Interviewer: A tyrosine stands out among the small side chains on one helix of this site. What protein are we looking at?

Designer: The ribosomal processing cysteine protease Prp from Synergistales, or possibly one domain of it, paired with a 74-residue minibinder. All structures and shifts in binding here come from computation, with nothing measured.

Interviewer: The target sequence is: MTEISVGLKDGKKVALVAAGHTGFSGRGSDVVCAGVSALVQALFYGFQEVLKEKGLRSAIDGEKTKMSLDWSACPSQAGDVIAETVIGSLKEIARVYPDHVRILEVHVNELDF

The binder starts as: NNSSSLSEEEVAALFRSIARVIIQVVFRVAEEGPSDELQRRAERRLDRIGDRYGDLGRRAAEFAKRSVRRIVNQ

Structure prediction before any mutation:
């Protein structure tokens, strides 16, 4: 199970934490987790490489299968578009594979970075 | 927009197109298993997407192709 927590502030998505059992979860779930990881990395790529945002905060822990991104310090309409698109895509995966991916939206202050 | 960046509409289209390819690869591998033909087809689609959005688009497509390979060969 991969759990995705989306942090909200003032009604906008400003952060994301993805955590779960990807290293030993077993068969059948690895492709879904790889897809989630690819989309989360695409979100990082959008802020870092496309928008060149200096205020992006991120952590990727391959040993703990945890990825976190915080773009609250670099608000922009282009960033909002990227975030809505990628998070919407994650929600589509969660809709098709609810036993593999769960998405929660919480206030950003409640995120466990 | 400046001369070295994509417009907001172009950024949205680029990421929407890339995300759609990634999702479709996940669903096809989960349903039918990995295949070289699926991977080649996805990579060709990503190349066409990348060519549409200049140098940034081509770099994003190369990033997405690495993701596709990882998903197919997990």
């Amino acid at each position: 199970m991969t759990e995705i927590s989306v942090g909200l502030k003032d009604g906008k998505k400003v952060a994301l934490v993805a955590a779960g059992h990807t290293g030993f979860s077993g068969r059948g779930s690895d492709v879904v987790c790889a897809g989630v990881s690819a989309l989360v990395q695409a979100l990082f790529y959008g802020f870092q490489e496309v928008l060149k945002e200096k205020g992006l905060r991120s952590a990727i822990d391959g040993e703990k299968t945890k990825m976190s991104l915080d773009w609250s310090a670099c608000p922009s309409q282009a960033g909002d578009v990227i975030a809505e698109t990628v998070i919407g895509s994650l929600k589509e995966i969660a809709r098709v594979y609810p036993d593999h991916v769960r998405i929660l939206e919480v206030h950003v202050n409640e995120l466990d970075f | 927009n400046n001369s070295s960046s994509l417009s907001e509409e172009e950024v949205a289209a680029l990421f929407r197109s890339i995300a759609r390819v990634i999702i479709q690869v996940v669903f096809r591998v989960a349903e039918e298993g990995p295949s070289d033909e699926l991977q080649r087809r996805a990579e060709r689609r990503l190349d066409r997407i990348g060519d549409r959005y200049g140098d940034l688009g081509r770099r994003a497509a190369e990033f997405a192709k690495r993701s596709v390979r990882r998903i197919v060969n997990q």

How do they meet?

Designer: Binder helices 1 and 3 lie against a mostly helical, largely hydrophobic surface, which includes that tyrosine, the target's Y45. Every mutation is in the binder and is compared with the running best.

Interviewer: What does F15→Y do, in helix 1?

Designer: Predicted affinity is essentially unchanged, so the starting design stays. F15 rests against target G46, V50 and I82. Tyrosine hydrogen-bonds to the backbone of A42 and G46 and reaches T85 and V86, but leaves V50. The gains may just offset the cost of burying a hydroxyl.

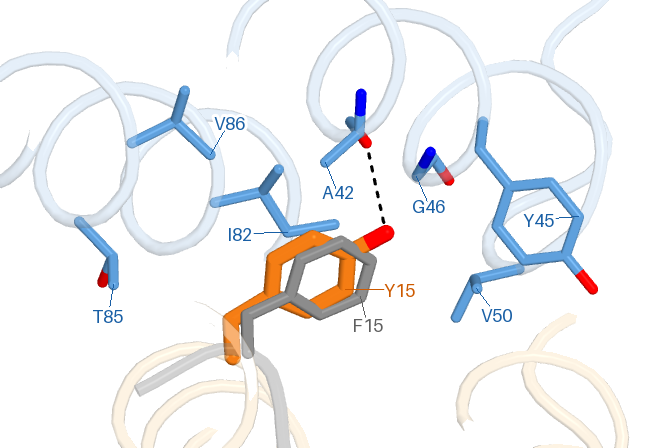
F15→Y, with the old side chain gray, the new one orange, and target residues including A42, G46, V50 and I82 blue. In every panel, a dashed line is a polar contact in that particular model; a bond that most other predictions lack is treated as absent in the text.

Interviewer: And F63→N, in helix 3?

Designer: It ranks worse. The phenyl ring spans target Q41, A42 and Y45, whereas asparagine reaches only Y45. Binder S67 gains target A38, but contacts with A78 and V31 disappear. A short polar group probably covers this patch poorly.

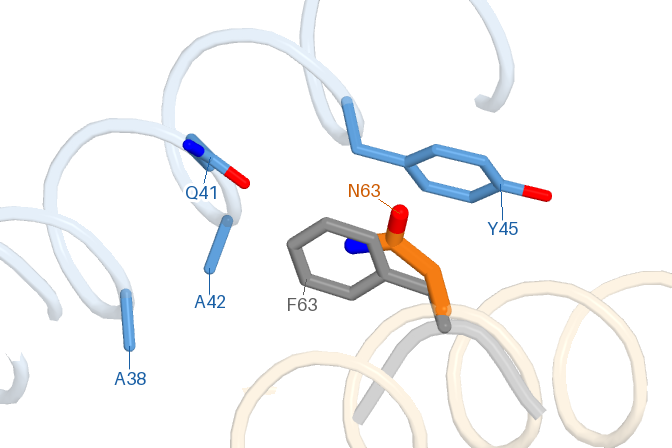
F63→N beside target Q41, A42 and Y45.

Interviewer: How about R59→L, on the same helix?

Designer: Computed binding goes down. Leucine removes a positive charge near target K52, and its backbone hydrogen-bonds to Y45. Both sound helpful, so the contacts don't explain the decline.

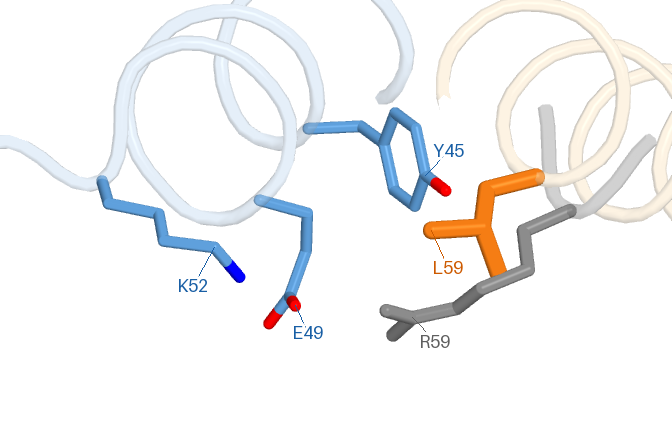
R59→L with target Y45, E49 and K52.

Interviewer: What happens with I23→V, in helix 1?

Designer: Predicted affinity is much higher, and this becomes the running best. Valine meets target S89, E92 and I93, just as isoleucine does. The contacts alone don't account for the gain, though shedding a methylene may let the helix settle more comfortably.

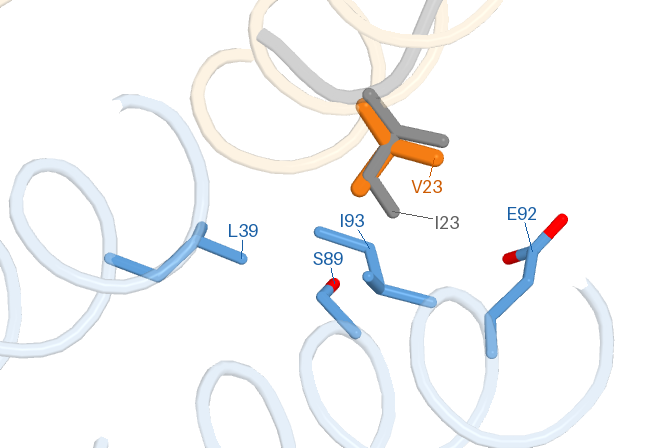
I23→V among target L39, S89, E92 and I93.

Interviewer: With V23 in place, what about F63→M?

Designer: That variant is inferior by the score. Methionine keeps target A42 and Y45 but loses Q41, while binder S67 again picks up A38. Since asparagine also falls short, I infer that the patch favors a broad, flat ring.

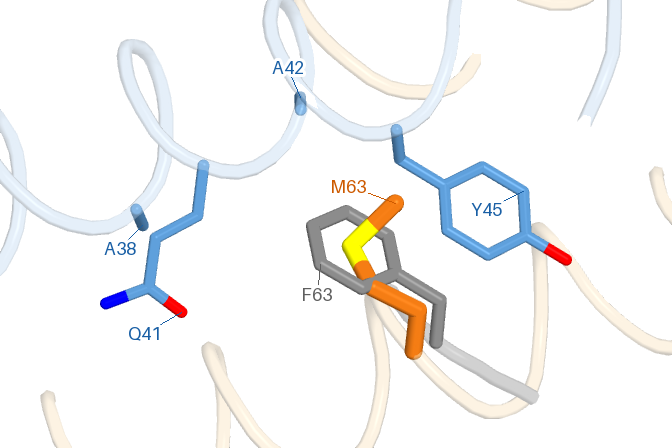
F63→M near target A38, Q41, A42 and Y45.

Interviewer: And A60→L, in helix 3?

Designer: It is expected to reduce affinity sharply. A60 nestles against target Y45 and hydrogen-bonds to it through its backbone. Leucine still touches the ring, but that bond goes, as do the links from binder R59 and F63 to Y45. A new contact between binder A30 and target Y97 doesn't compensate.

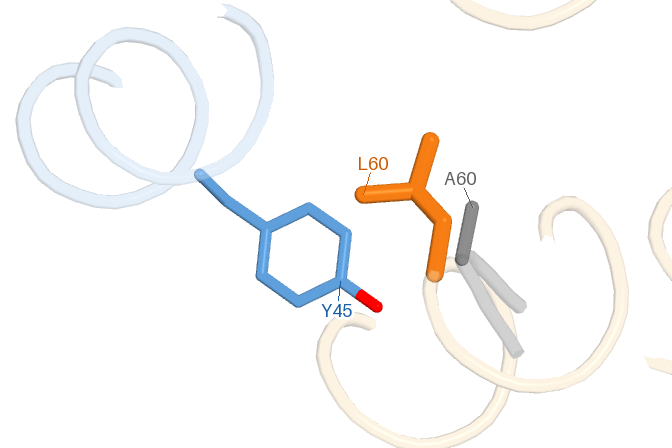
A60→L next to target Y45.

Interviewer: How does F15→I fare?

Designer: It ranks far worse. Isoleucine retains target G46 and I82 but misses V50, and binder E8, V11 and V23 each lose a partner. The shorter, branched side chain seems to fill this space badly, unsettling helix 1.

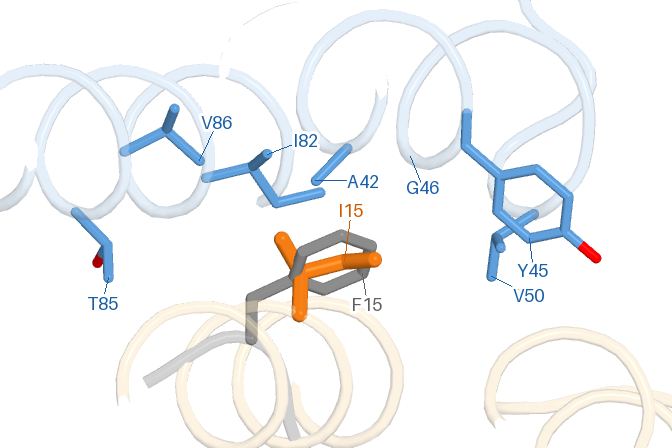
F15→I amid target G46, V50 and I82.

Interviewer: What of Q24→G, also in helix 1?

Designer: Predicted affinity is lower. Neither residue touches the target consistently, and binder V11 even gains target V50, so the interface offers no explanation. Glycine's flexibility may destabilize the helix.

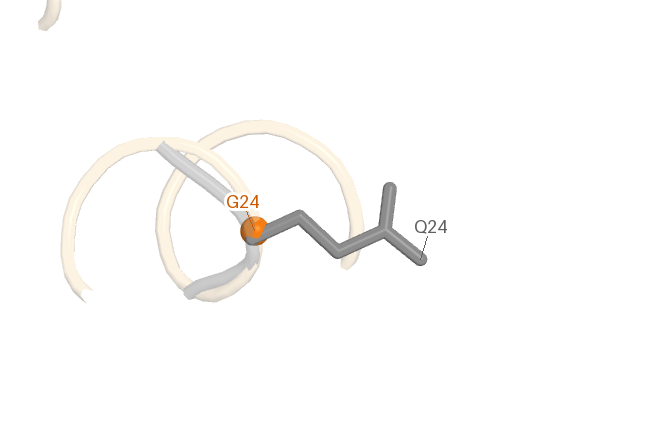
Q24→G, with no target residue near enough to draw.

Interviewer: And V23→N?

Designer: Computed binding goes down steeply. Asparagine stays against target S89 and I93 and hydrogen-bonds to E92 and the S89 backbone, while binder R59 loses its bond to Y45. The new bonds probably cannot repay stripping water from an amide beside the nonpolar I93.

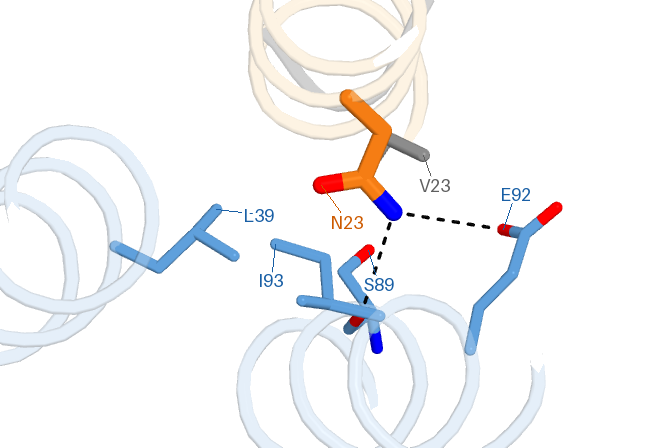
V23→N facing target S89, E92 and I93.

Interviewer: What does A12→M bring to helix 1?

Designer: A much lower predicted affinity. Methionine touches target V81, as alanine already does. Binder L56 gains target V50, but R59's backbone bond to Y45 breaks, suggesting that the added bulk shifts the binder.

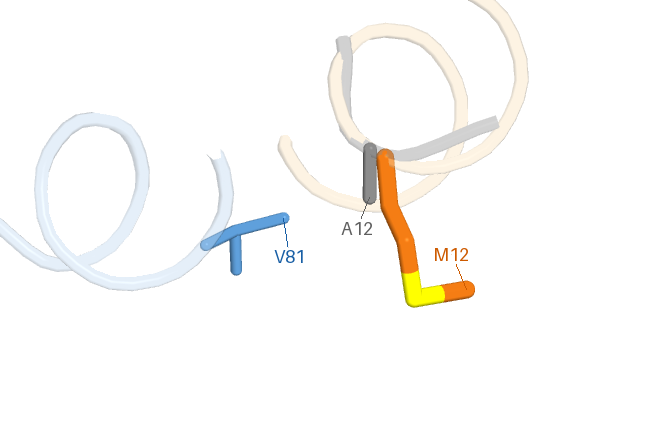
A12→M beside target V81.

Interviewer: How about A60→I?

Designer: This is far inferior by the score. Like leucine, isoleucine touches target Y45 but costs the backbone bonds to it from positions 59 and 60. Binder F27 also loses target E92. Both larger side chains appear to prop helix 3 away from the tyrosine.

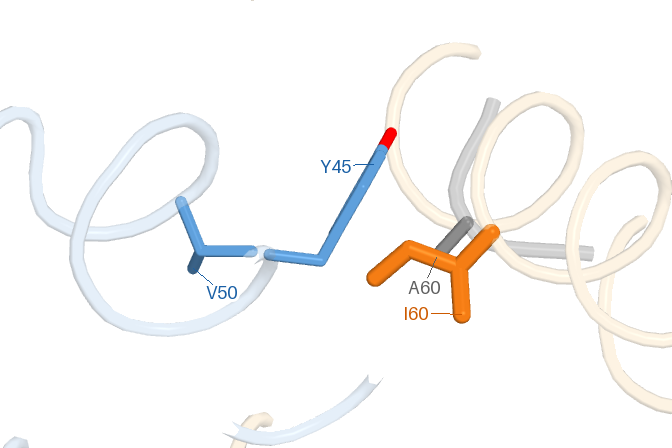
A60→I with target Y45 and V50.

Interviewer: And Q74→F, at the binder's C-terminus?

Designer: It ranks much worse. Glutamine lies against target D30 and V31 and hydrogen-bonds to the D30 backbone. Phenylalanine keeps those neighbors and adds R27, but cannot make that side-chain bond. This charged edge probably suits a polar residue.

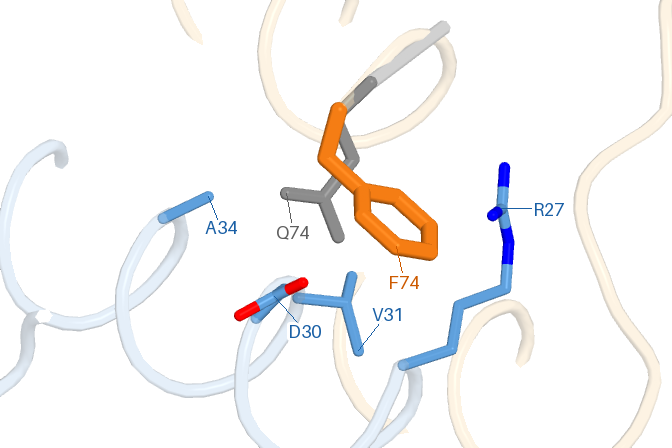
Q74→F near target R27, D30 and V31.

Interviewer: What about E8→S, early in helix 1?

Designer: The mutation is expected to reduce affinity. Glutamate stretches across target Q77 and A78, while serine reaches only A78. The lost reach may matter, as may serine's weaker preference for helices.

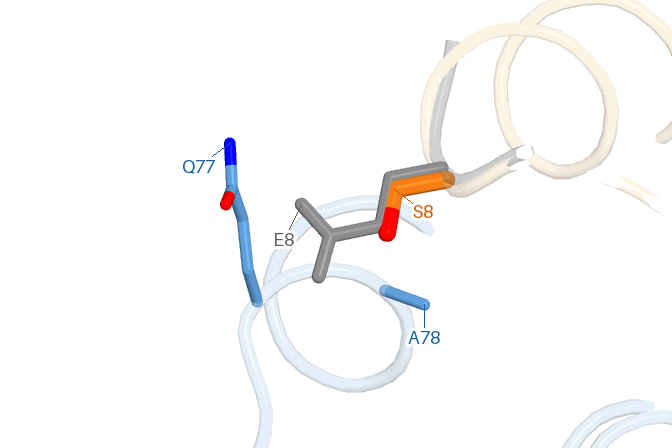
E8→S opposite target Q77 and A78.

Interviewer: And L56→K, in helix 3?

Designer: Computed binding goes up, so K56 joins V23 in the running best. Leucine only grazes target E49, whereas lysine hydrogen-bonds to the backbone of V50. A long side chain with a charged tip plausibly suits this rim, where it can reach a carbonyl while staying partly in water.

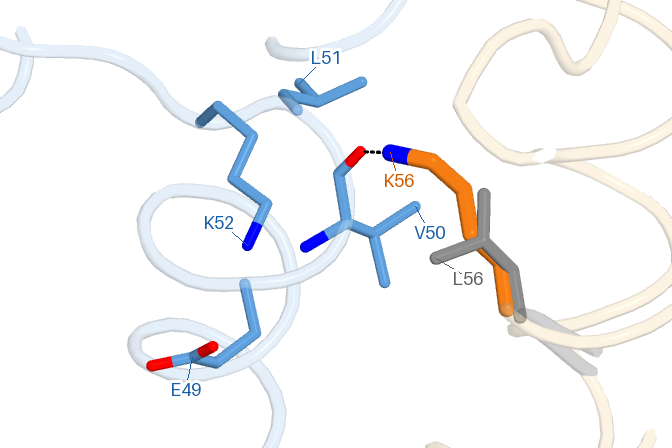
L56→K alongside target E49, V50, L51 and K52.

Interviewer: How does F15→Y do on this background?

Designer: Here it is inferior by the score. Tyrosine again bonds to the backbone of target A42 and G46 and gives up V50, but now lacks T85, and binder I22 loses target A38. An even trade earlier apparently tips the other way.

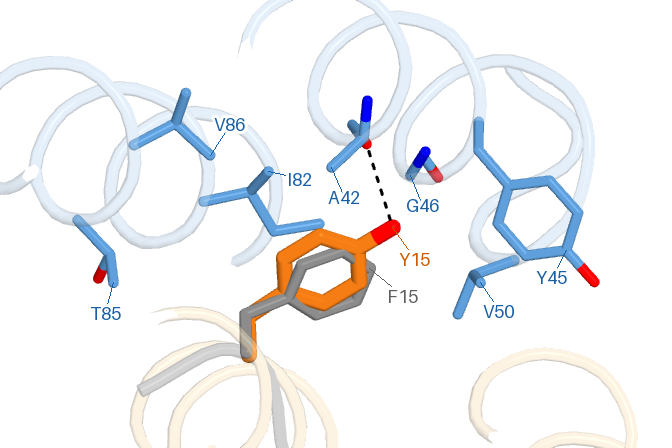
F15→Y among target A42, G46, V50, I82 and V86.

Interviewer: And F15→R?

Designer: Predicted affinity is far lower. The modelled complex is too uncertain for its contacts to be read. Presumably a charge is poorly tolerated where phenylalanine sits against target G46, V50 and I82.

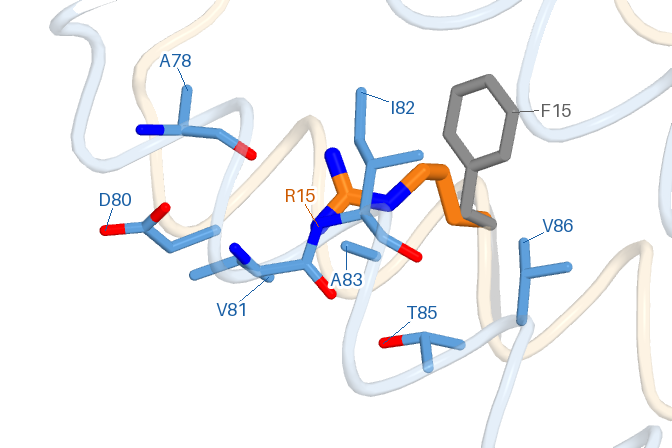
F15→R laid onto the earlier design's pose, near target V81, I82, T85 and V86.

Interviewer: What does I71→L do, in helix 3?

Designer: It ranks about level, and I71 stays. The side chain trades target G35 for V31 while keeping A34. Elsewhere, binder V26 gains target V32 and binder I22 loses A38. Either aliphatic shape seems acceptable.

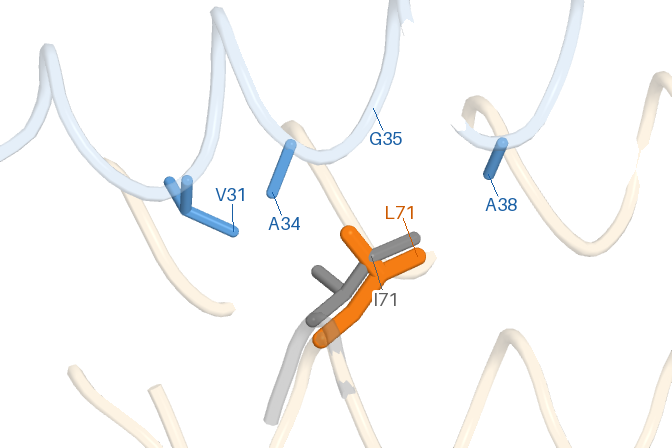
I71→L by target V31, A34 and G35.

Interviewer: How about V23→I, restoring the original residue?

Designer: Computed binding goes down markedly. Valine touches target S89 and I93 here, while isoleucine touches S89 and E92. That mirrors the earlier result and supports the idea of a snug space with little room beyond valine.

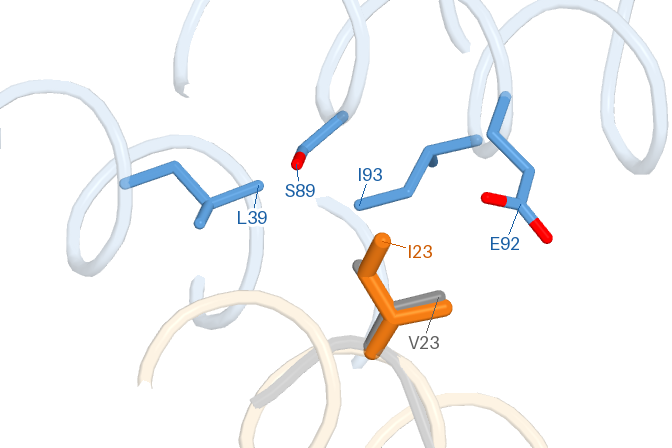
V23→I with target S89, E92 and I93.

Interviewer: And V26→L, a turn along helix 1?

Designer: It is expected to reduce affinity greatly. Valine only brushes target V31, V32 and G35. Leucine presses against V31, G35 and I93, but binder V23 loses both S89 and I93. The larger residue seems to gain contact at its neighbor's expense.

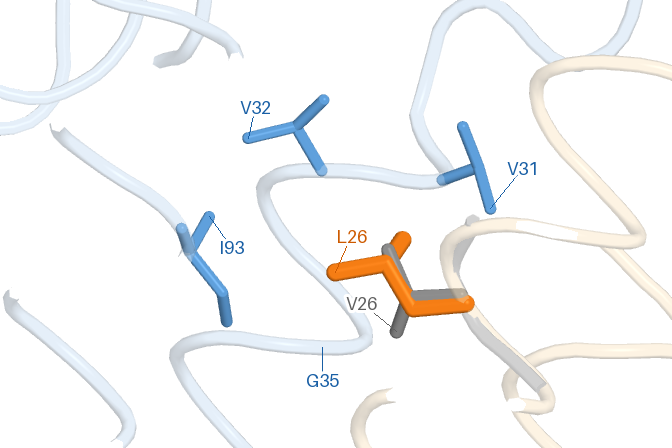
V26→L among target V31, V32, G35 and I93.

Interviewer: Which design comes out best overall?

Designer: The one carrying I23→V + L56→K, which ranks far better than the start and has a confidently predicted interface. Its sequence is: NNSSSLSEEEVAALFRSIARVIVQVVFRVAEEGPSDELQRRAERRLDRIGDRYGDKGRRAAEFAKRSVRRIVNQ

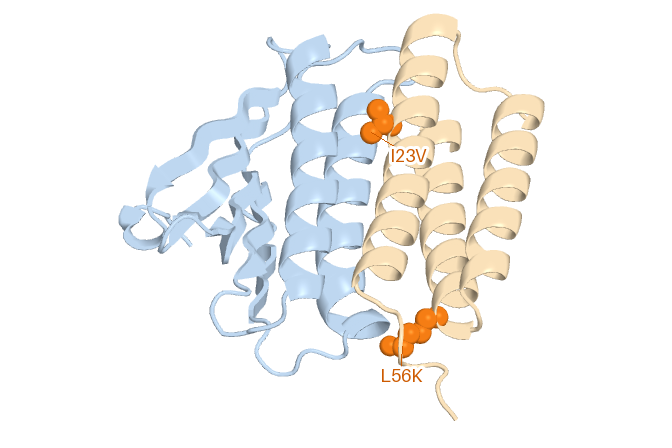
The final complex, with the target pale blue, the binder pale orange, and the side chains changed by I23→V + L56→K as orange spheres.

Interviewer: So what does this target want from a binder?

Designer: The predictions favor phenylalanine at binder position 15, against target G46, V50 and I82, and at 63, across Q41, A42 and Y45. They favor small nonpolar residues where the helices come close: valine at 23 by target S89 and I93, valine at 26, and alanine at 12 and 60, the last allowing backbone bonds to Y45. Position 71 accepts isoleucine or leucine. Binder I22 and F27 add hydrophobic contact, though no variant tests them.

At the edges, long polar side chains do best: glutamate at 8, lysine at 56, arginine at 59 and glutamine at 74. Avoid extra bulk in the tight spots, polar or charged groups in the hydrophobic center, and glycine at 24 within the helix. Added hydrogen bonds or contacts do not by themselves raise predicted affinity, especially when neighboring residues lose theirs.